# Mutating a minibinder against a Meloidogyne calponin-homology domain

The starting design is an 87-residue minibinder with four helices, modelled against a calponin-homology (CH) domain-containing protein from Meloidogyne. The target sequence may represent just one domain of that protein.

Target: MSAPRSVASGVGAAVMNKQASKYNEVEGELLLNWIKKVTGENIAINGTRENFVKQLKDGTLLCKFANKIVPNSITKAQAKPNSTFQYMNNLELFLTFISSQGVPREEQFRAVDLVESRDLYSVCMTLNSLGRILERQGKTHPEQVKSSEILNLGTGDQVRLRV

Starting design: MSEEEFEELFKRFVSRFTARDLVIAVALEVRELLERKEVTSFGSAFKQLSRVVVKQLRKTGQERKAREVRRKLKEVWREYKRRKRAQ

Predicted complex (target, then binder):
Amino acid sequence: MSAPRSVASGVGAAVMNKQASKYNEVEGELLLNWIKKVTGENIAINGTRENFVKQLKDGTLLCKFANKIVPNSITKAQAKPNSTFQYMNNLELFLTFISSQGVPREEQFRAVDLVESRDLYSVCMTLNSLGRILERQGKTHPEQVKSSEILNLGTGDQVRLRV
Amino acid sequence: MSEEEFEELFKRFVSRFTARDLVIAVALEVRELLERKEVTSFGSAFKQLSRVVVKQLRKTGQERKAREVRRKLKEVWREYKRRKRAQ
């Protein structure tokens, strides 16, 4: 049984849900695969909304990801969080790392977007923005469909197996 | 989570959470406690956790945010009761 919705946040939640409809499962899978490869963690990488939230919600995987990119960038994450507040704390530590990498604030998700599962598109936007910055530095980045392989289908599911 | 662990969390990052986000976090936490069967009633758990969150904000000197969070939590509580009576 789900908890009752908050009256005070009802309108705000509706706006976030509208933006969250842009979430693309192919993009989610590519991003989870990137995180899996960088961290070495054995996670399911399918891009369903359920799995994307499951893997990222508590913030531990994202903090490990940050530490693989820049060693010791996050030293105070809770390794075994067991509450929403601990999840949000870990996510805020990750977002501090994101800011330190030069991702503009307007391209960053908020912790509640992920823990509430209301705006996973913003989570993807943040990770892709990080990927572009790291790519310019000659570091890691998520898999992308090459521009010559972008299909005229007009969707975000342009994963190709050529590479 | 113990009260001491919660207080440490708040001291560290509370400025990054809006009153709205804290209210959402209370509701989500109660839902998770219900799912894990650590509590038996949403209403009882929500009231208890709401009180703890407001108390911790006041203990850290954030009186304005504590008043705002309390007000929003009361609105959520009243809506919850109204919907329960309708069911």

The binder's first two helices and their connecting loop lie against a mostly helical target surface, spanning Asn82 to Thr96 and Arg110 to Glu116. Helices 3 and 4 reach the target's N-terminal segment. All structures and binding outcomes here come from computation, not from experiment.

Each design is made from, and compared with, the working design, meaning the best one so far.

## D21A and E32K

Problem: On binder helix 2, Asp21 forms a salt bridge with target Arg110 and touches Val112, while binder Glu32 pairs with target Lys57. What happens when they become alanine and lysine?

Solution: Predicted affinity falls, and the starting design stays. The binder adopts a different pose, with Ala21 grazing target Ala20 and Glu27, and binder Lys32 near the like charge of target Lys18. The altered charge may disfavor the original placement, but neither mutation is tested alone.

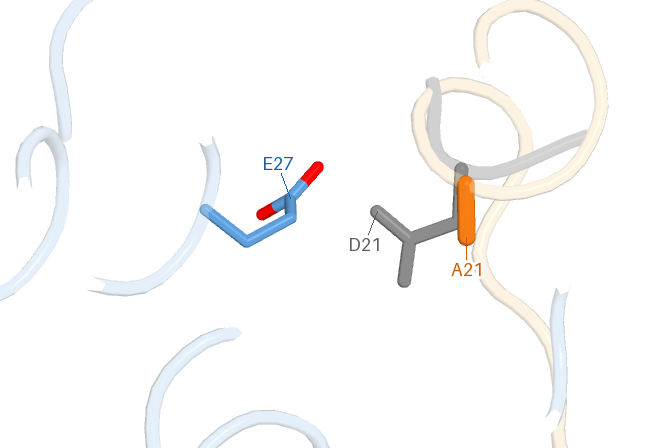
D21A near target Glu27, with the old binder laid onto the new pose, the old side chain gray, the new one orange and target residues blue. Dashes in these pictures mark polar contacts in a single prediction; only those that persist from model to model count as bonds in the text.

## F13S and R31H

Problem: Binder Phe13, on helix 1, rests against target Asn89 and Leu93, whereas Arg31 on helix 2 has no lasting contact. How do serine and histidine fare in their places?

Solution: The pair is predicted to be deleterious and is dropped. Ser13 hydrogen-bonds to target Asn89, and binder Phe10 loses contact with target Phe85. A small polar group probably cannot replace the ring's packing, though R31H may contribute.

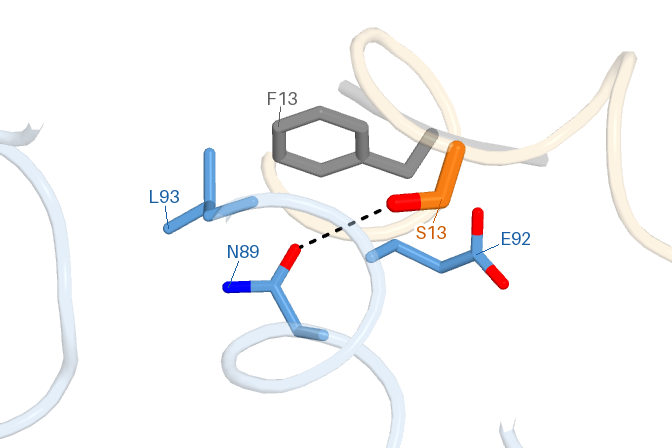
F13S with target Asn89, Glu92 and Leu93.

## I24T and K72L

Problem: Ile24 on binder helix 2 leans on target Glu116, and Lys72 on helix 4 has no steady partner. What follows from changing them to threonine and leucine?

Solution: These mutations are expected to hurt greatly and are not kept. The binder can no longer be placed reliably, so its contacts are uncertain. Lost nonpolar surface at position 24 is a plausible cause, but an effect of K72L cannot be excluded.

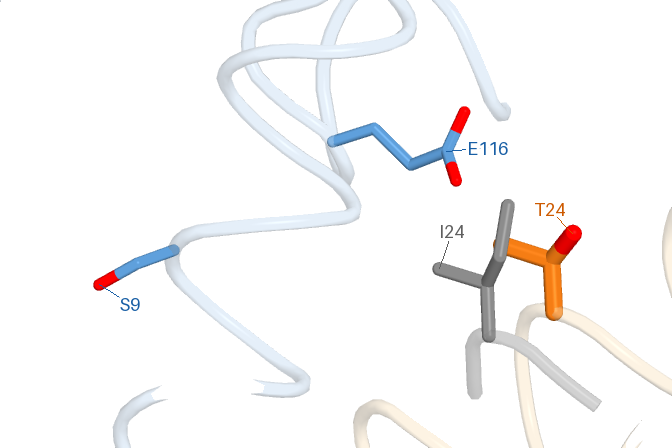
I24T with target Ser9 and Glu116.

## R82H

Problem: Binder Arg82, near the end of helix 4, makes no persistent target contact. What does histidine do here?

Solution: It is predicted to be neutral, so the working design stands. His82 also lacks a partner, which probably explains the tolerance. The hydrogen bond from binder Arg16 to target Thr96 disappears at little apparent cost.

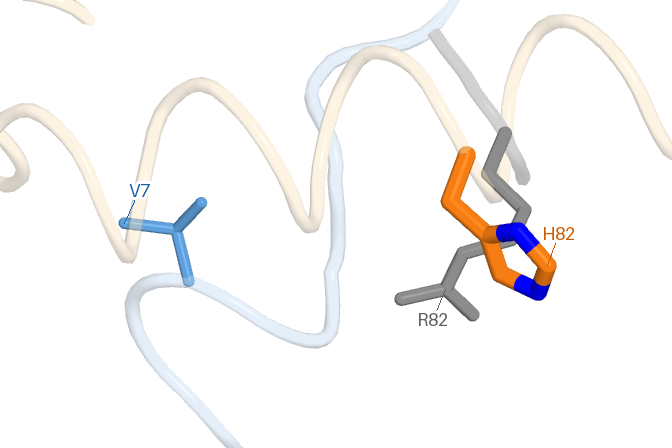
R82H with target Val7.

## F17L

Problem: Phe17, in the loop between binder helices 1 and 2, lies against target Met88 and Glu92. How does leucine compare?

Solution: Predicted affinity falls sharply, and phenylalanine stays. No dependable binding arrangement emerges. Leucine is hydrophobic too, so the size and flat shape of the ring seem to matter, either for covering Met88 or for organizing the loop.

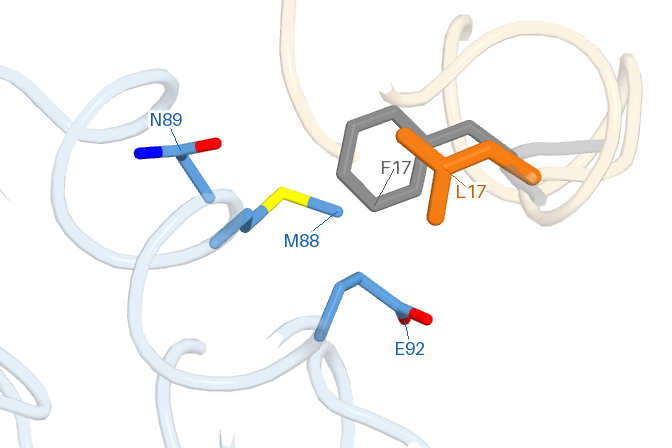
F17L with target Met88, Asn89 and Glu92.

## F42W

Problem: On binder helix 3, Phe42 touches target Pro4. What is the effect of tryptophan?

Solution: Predicted affinity is about unchanged, and the mutation is not adopted. In a different pose, Trp42 meets target Leu151, Gly154 and Thr155 and hydrogen-bonds to the Gly154 backbone. The larger ring appears to exchange one arrangement for another of similar merit.

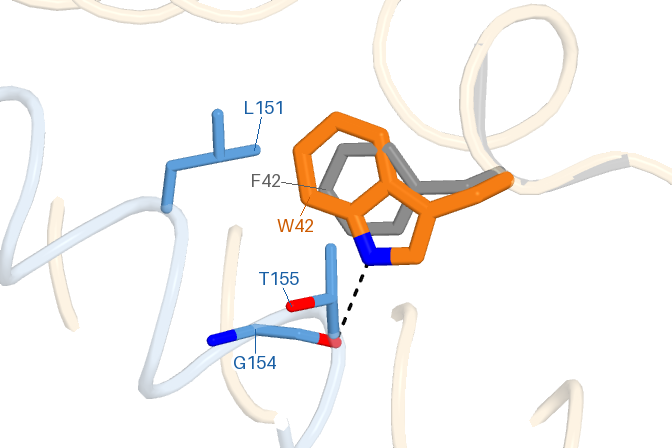
F42W with target Leu151, Gly154 and Thr155, the old binder overlaid on the new pose.

## V23I

Problem: Val23 on binder helix 2 has no steady hold on the target. What comes of adding a carbon to make isoleucine?

Solution: The mutation is expected to hurt, so valine remains. Ile23 has no steady contact either, while binder Arg83 gains a hydrogen bond to target Ser6. The contacts do not explain the decline.

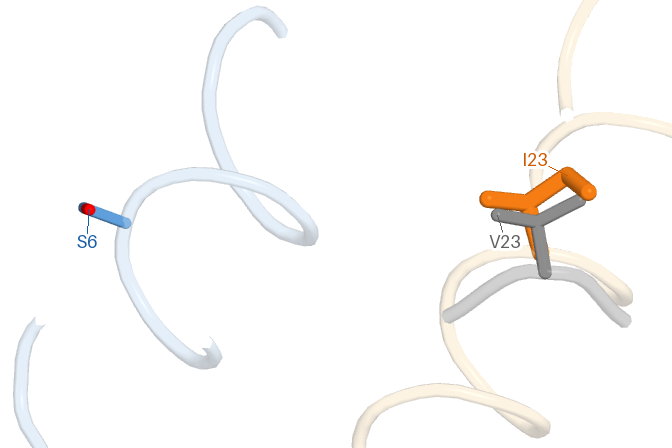
V23I with target Ser6.

## F42Y

Problem: Binder Phe42, the helix 3 residue beside target Pro4, gains a hydroxyl group as tyrosine. How does the design respond?

Solution: Predicted affinity rises, and F42Y enters the working design. Tyr42 still touches target Pro4. Elsewhere, binder Leu9 leaves target Phe85, and binder Arg36 loses its hydrogen bond to the target's Asn82 backbone. A hydroxyl might suit a partly exposed ring, but the contacts offer no clear reason for the gain.

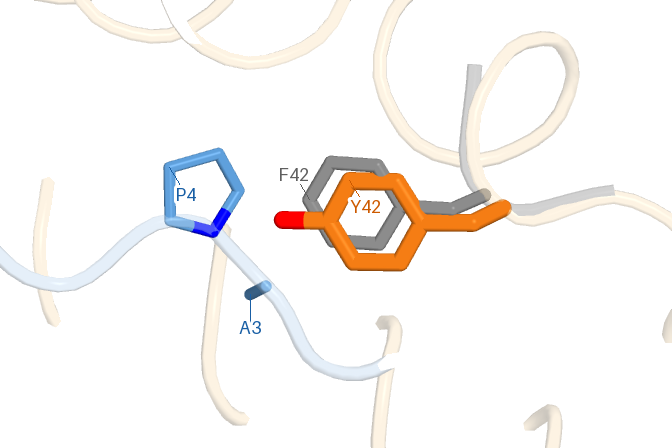
F42Y with target Ala3 and Pro4.

## L9M and R20H

Problem: In the working design, Leu9 on helix 1 touches target Asn89, and Arg20 on helix 2 hydrogen-bonds to the backbone of target Ser9. What if they become methionine and histidine?

Solution: Together they are predicted to be deleterious, and neither is kept. Met9 reaches target Phe85 as well as Asn89, and binder Arg36 regains its bond to target Asn82, but His20 has no stable partner. Losing arginine's reach may outweigh those gains, although the two effects cannot be separated.

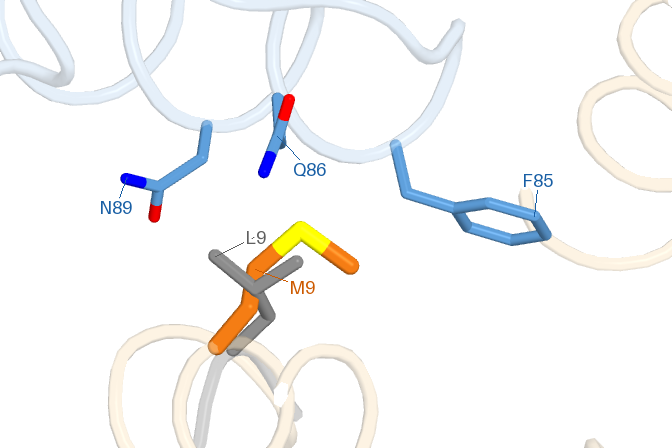
L9M with target Phe85, Gln86 and Asn89.

## V26Y and E29A

Problem: On binder helix 2, Val26 only brushes target Phe85. Binder Glu29 lies against target Ser83 and Phe85 and hydrogen-bonds to the backbone and side chain of Thr84. What do tyrosine at 26 and alanine at 29 bring?

Solution: A large fall in predicted affinity rules the pair out. The binder sits differently, with Tyr26 skimming target Met16 and Ala29 against target Val15 and Met16. Losing the Thr84 bonds, adding a bulky ring, or both could displace it.

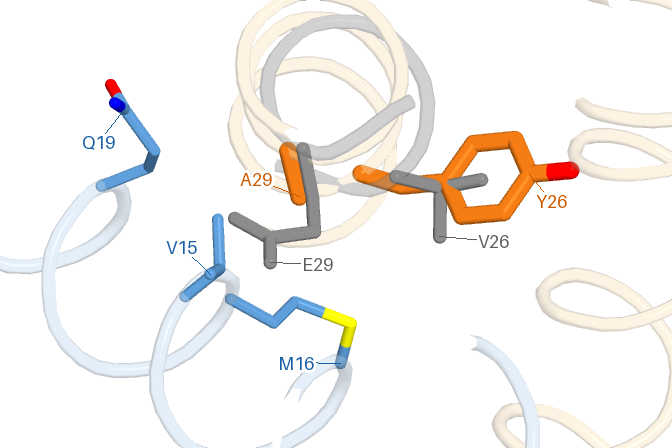
E29A and V26Y with target Val15, Met16 and Gln19, the old binder overlaid on the new pose.

## E29R

Problem: Binder Glu29, bonded to target Thr84 and flanked by Ser83 and Phe85, now changes alone. How does arginine fare?

Solution: It is predicted to be strongly deleterious, and glutamate stays. Arg29 keeps the flanking contacts but loses the Thr84 hydrogen bonds. The pose shifts, breaking binder Glu32's salt bridge and adding, among other changes, a backbone hydrogen bond between binder Arg16 and target Arg110. Target Thr84 begins a helix, where exposed backbone NH groups generally favor an acceptor. Glutamate probably fills that role, which arginine's side chain cannot.

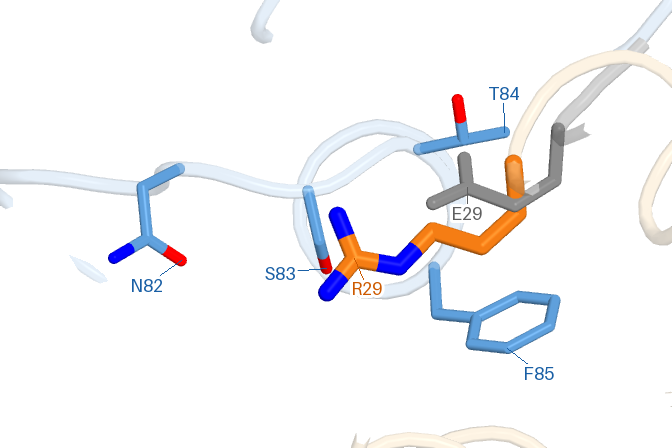
E29R with target Asn82, Ser83, Thr84 and Phe85.

## L28M

Problem: Leu28 on binder helix 2 sits among target Thr84, Val115 and Glu116. What does methionine do there?

Solution: It is expected to hurt badly, so leucine is retained. Met28 still meets target Val115 and Glu116 but not Thr84, and binder Ile24 parts from target Ala8. Branched leucine likely spans this site better than a slender, flexible chain.

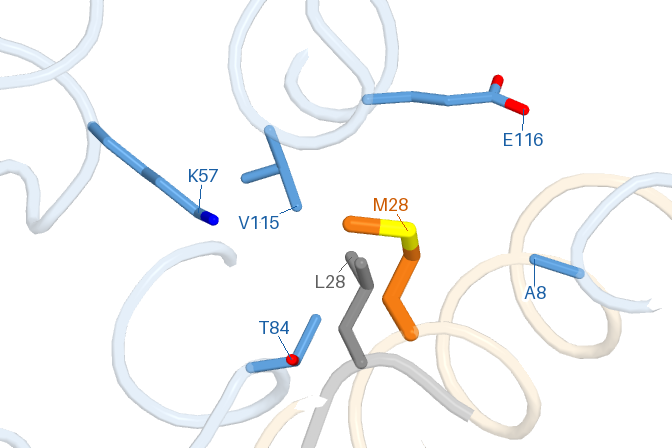
L28M with target Ala8, Lys57, Thr84, Val115 and Glu116.

## I24L

Problem: In the working design, Ile24 on helix 2 contacts target Ala8, Val112 and Glu116. What happens with its isomer, leucine?

Solution: Predicted affinity falls steeply, and the mutation is discarded. Leu24 makes only glancing contact with target Glu116, and binder Leu28 loses target Val115. Since the isomers are alike in size, the position of the branch seems to govern the fit.

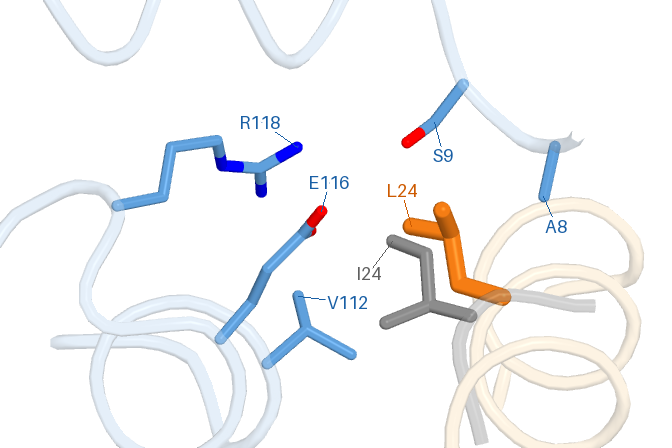
I24L with target Ala8, Ser9, Val112, Glu116 and Arg118.

## L9F and F10L

Problem: On binder helix 1, Leu9 touches target Asn89, while binder Phe10 now has no regular contact. What results from swapping the two residues?

Solution: The swap is predicted to be beneficial and joins F42Y in the working design. In a shifted pose, Phe9 covers target Phe85, Gln86 and Asn89, and Leu10 has no steady partner. Binder Arg31 moves away from the like charge of target Arg5, and binder Val53 leaves target Phe85. The ring seems better placed at position 9, though this design cannot divide the credit.

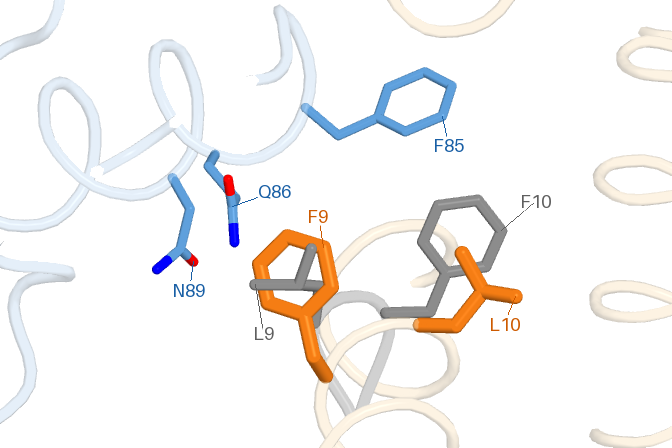
L9F and F10L with target Phe85, Gln86 and Asn89.

## E32L

Problem: Glu32 on binder helix 2 forms a salt bridge with target Lys57. What is the effect of leucine in its place?

Solution: Leucine is expected to help and is carried forward. The pose shifts, Leu32 settles against target Ser83 and Tyr87, and binder Arg36 gains a hydrogen bond to that tyrosine. Exposed salt bridges often contribute little because water competes for both charges, so nonpolar packing here may be worth more.

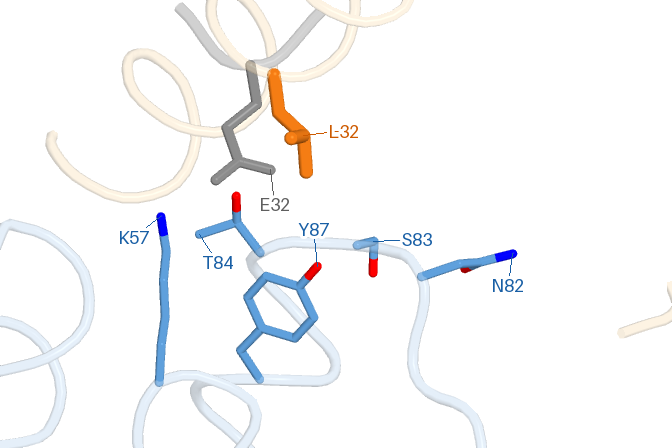
E32L with target Lys57, Asn82, Ser83, Thr84 and Tyr87.

## F9Y and F13M

Problem: On helix 1, binder Phe9 contacts target Phe85, Gln86 and Asn89, and binder Phe13 now contacts target Phe85 and Met88. How do tyrosine and methionine compare?

Solution: The pair is predicted to be highly deleterious and is set aside. Tyr9 keeps the same partners, while Met13 trades target Met88 for Asn89. Binder Leu32 loses target Ser83, although binder Met1 and Arg16 gain contacts with target Gln86 and Asn89, respectively. Removing the ring from Met88 may be costly, but the added hydroxyl could also be responsible.

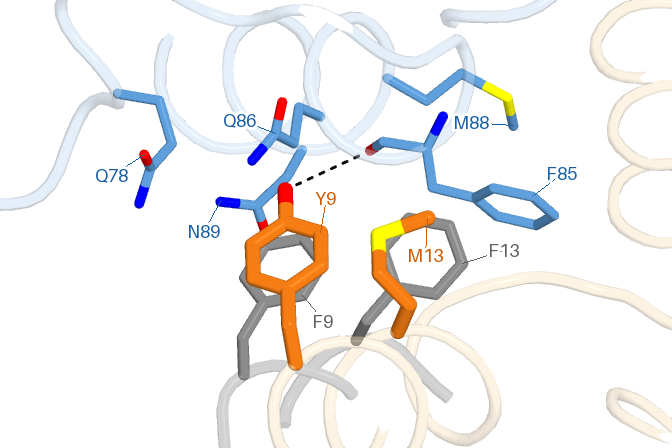
F9Y and F13M with target Gln78, Phe85, Gln86, Met88 and Asn89.

## F9L

Problem: Binder Phe9, against target Phe85, Gln86 and Asn89, returns to leucine while binder Leu10 remains. What follows?

Solution: Predicted affinity falls, so Phe9 stays. Leu9 reaches the same target residues, and binder Met1 gains target Gln86. This single mutation shows that the predictions prefer phenylalanine here, perhaps because it covers the same neighbors more fully.

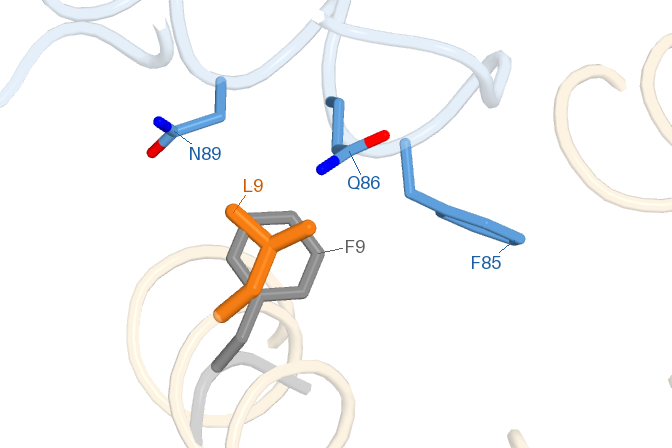
F9L with target Phe85, Gln86 and Asn89.

## The design with L9F, F10L, E32L and F42Y

The best design overall carries these four mutations. Its predicted binding is far better than that of the starting design, and its interface is modelled with confidence.

Final design: MSEEEFEEFLKRFVSRFTARDLVIAVALEVRLLLERKEVTSYGSAFKQLSRVVVKQLRKTGQERKAREVRRKLKEVWREYKRRKRAQ

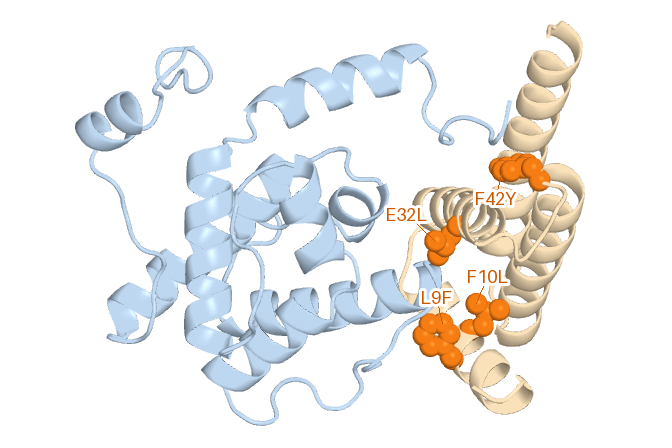
The whole final complex, with the target pale blue, the binder pale orange and side chains that differ from the start as orange spheres.

## What this target wants from a binder

The predictions favor hydrophobic cover over target Phe85, Met88 and their neighbors. Binder Phe9, Phe13 and Phe17 provide it, supported by Ala25 and Leu49. Single mutations favor phenylalanine over leucine at positions 9 and 17, while the evidence at 13 comes only from pairs.

Along binder helix 2, they favor specific branched shapes: Ile24 against target Val112 and Glu116, Leu28 against target Thr84, Val115 and Glu116, and Leu32 against target Ser83 and Tyr87. Binder Glu29 supplies the acceptor for target Thr84, and binder Arg36 hydrogen-bonds to target Asn82 and Tyr87. Tyrosine is favored at binder position 42, although it has no steady contact in the final interface.

The predictions argue against shrinking the interface rings, putting a positive charge at binder position 29, or treating hydrophobic residues as interchangeable at positions 17, 24 and 28.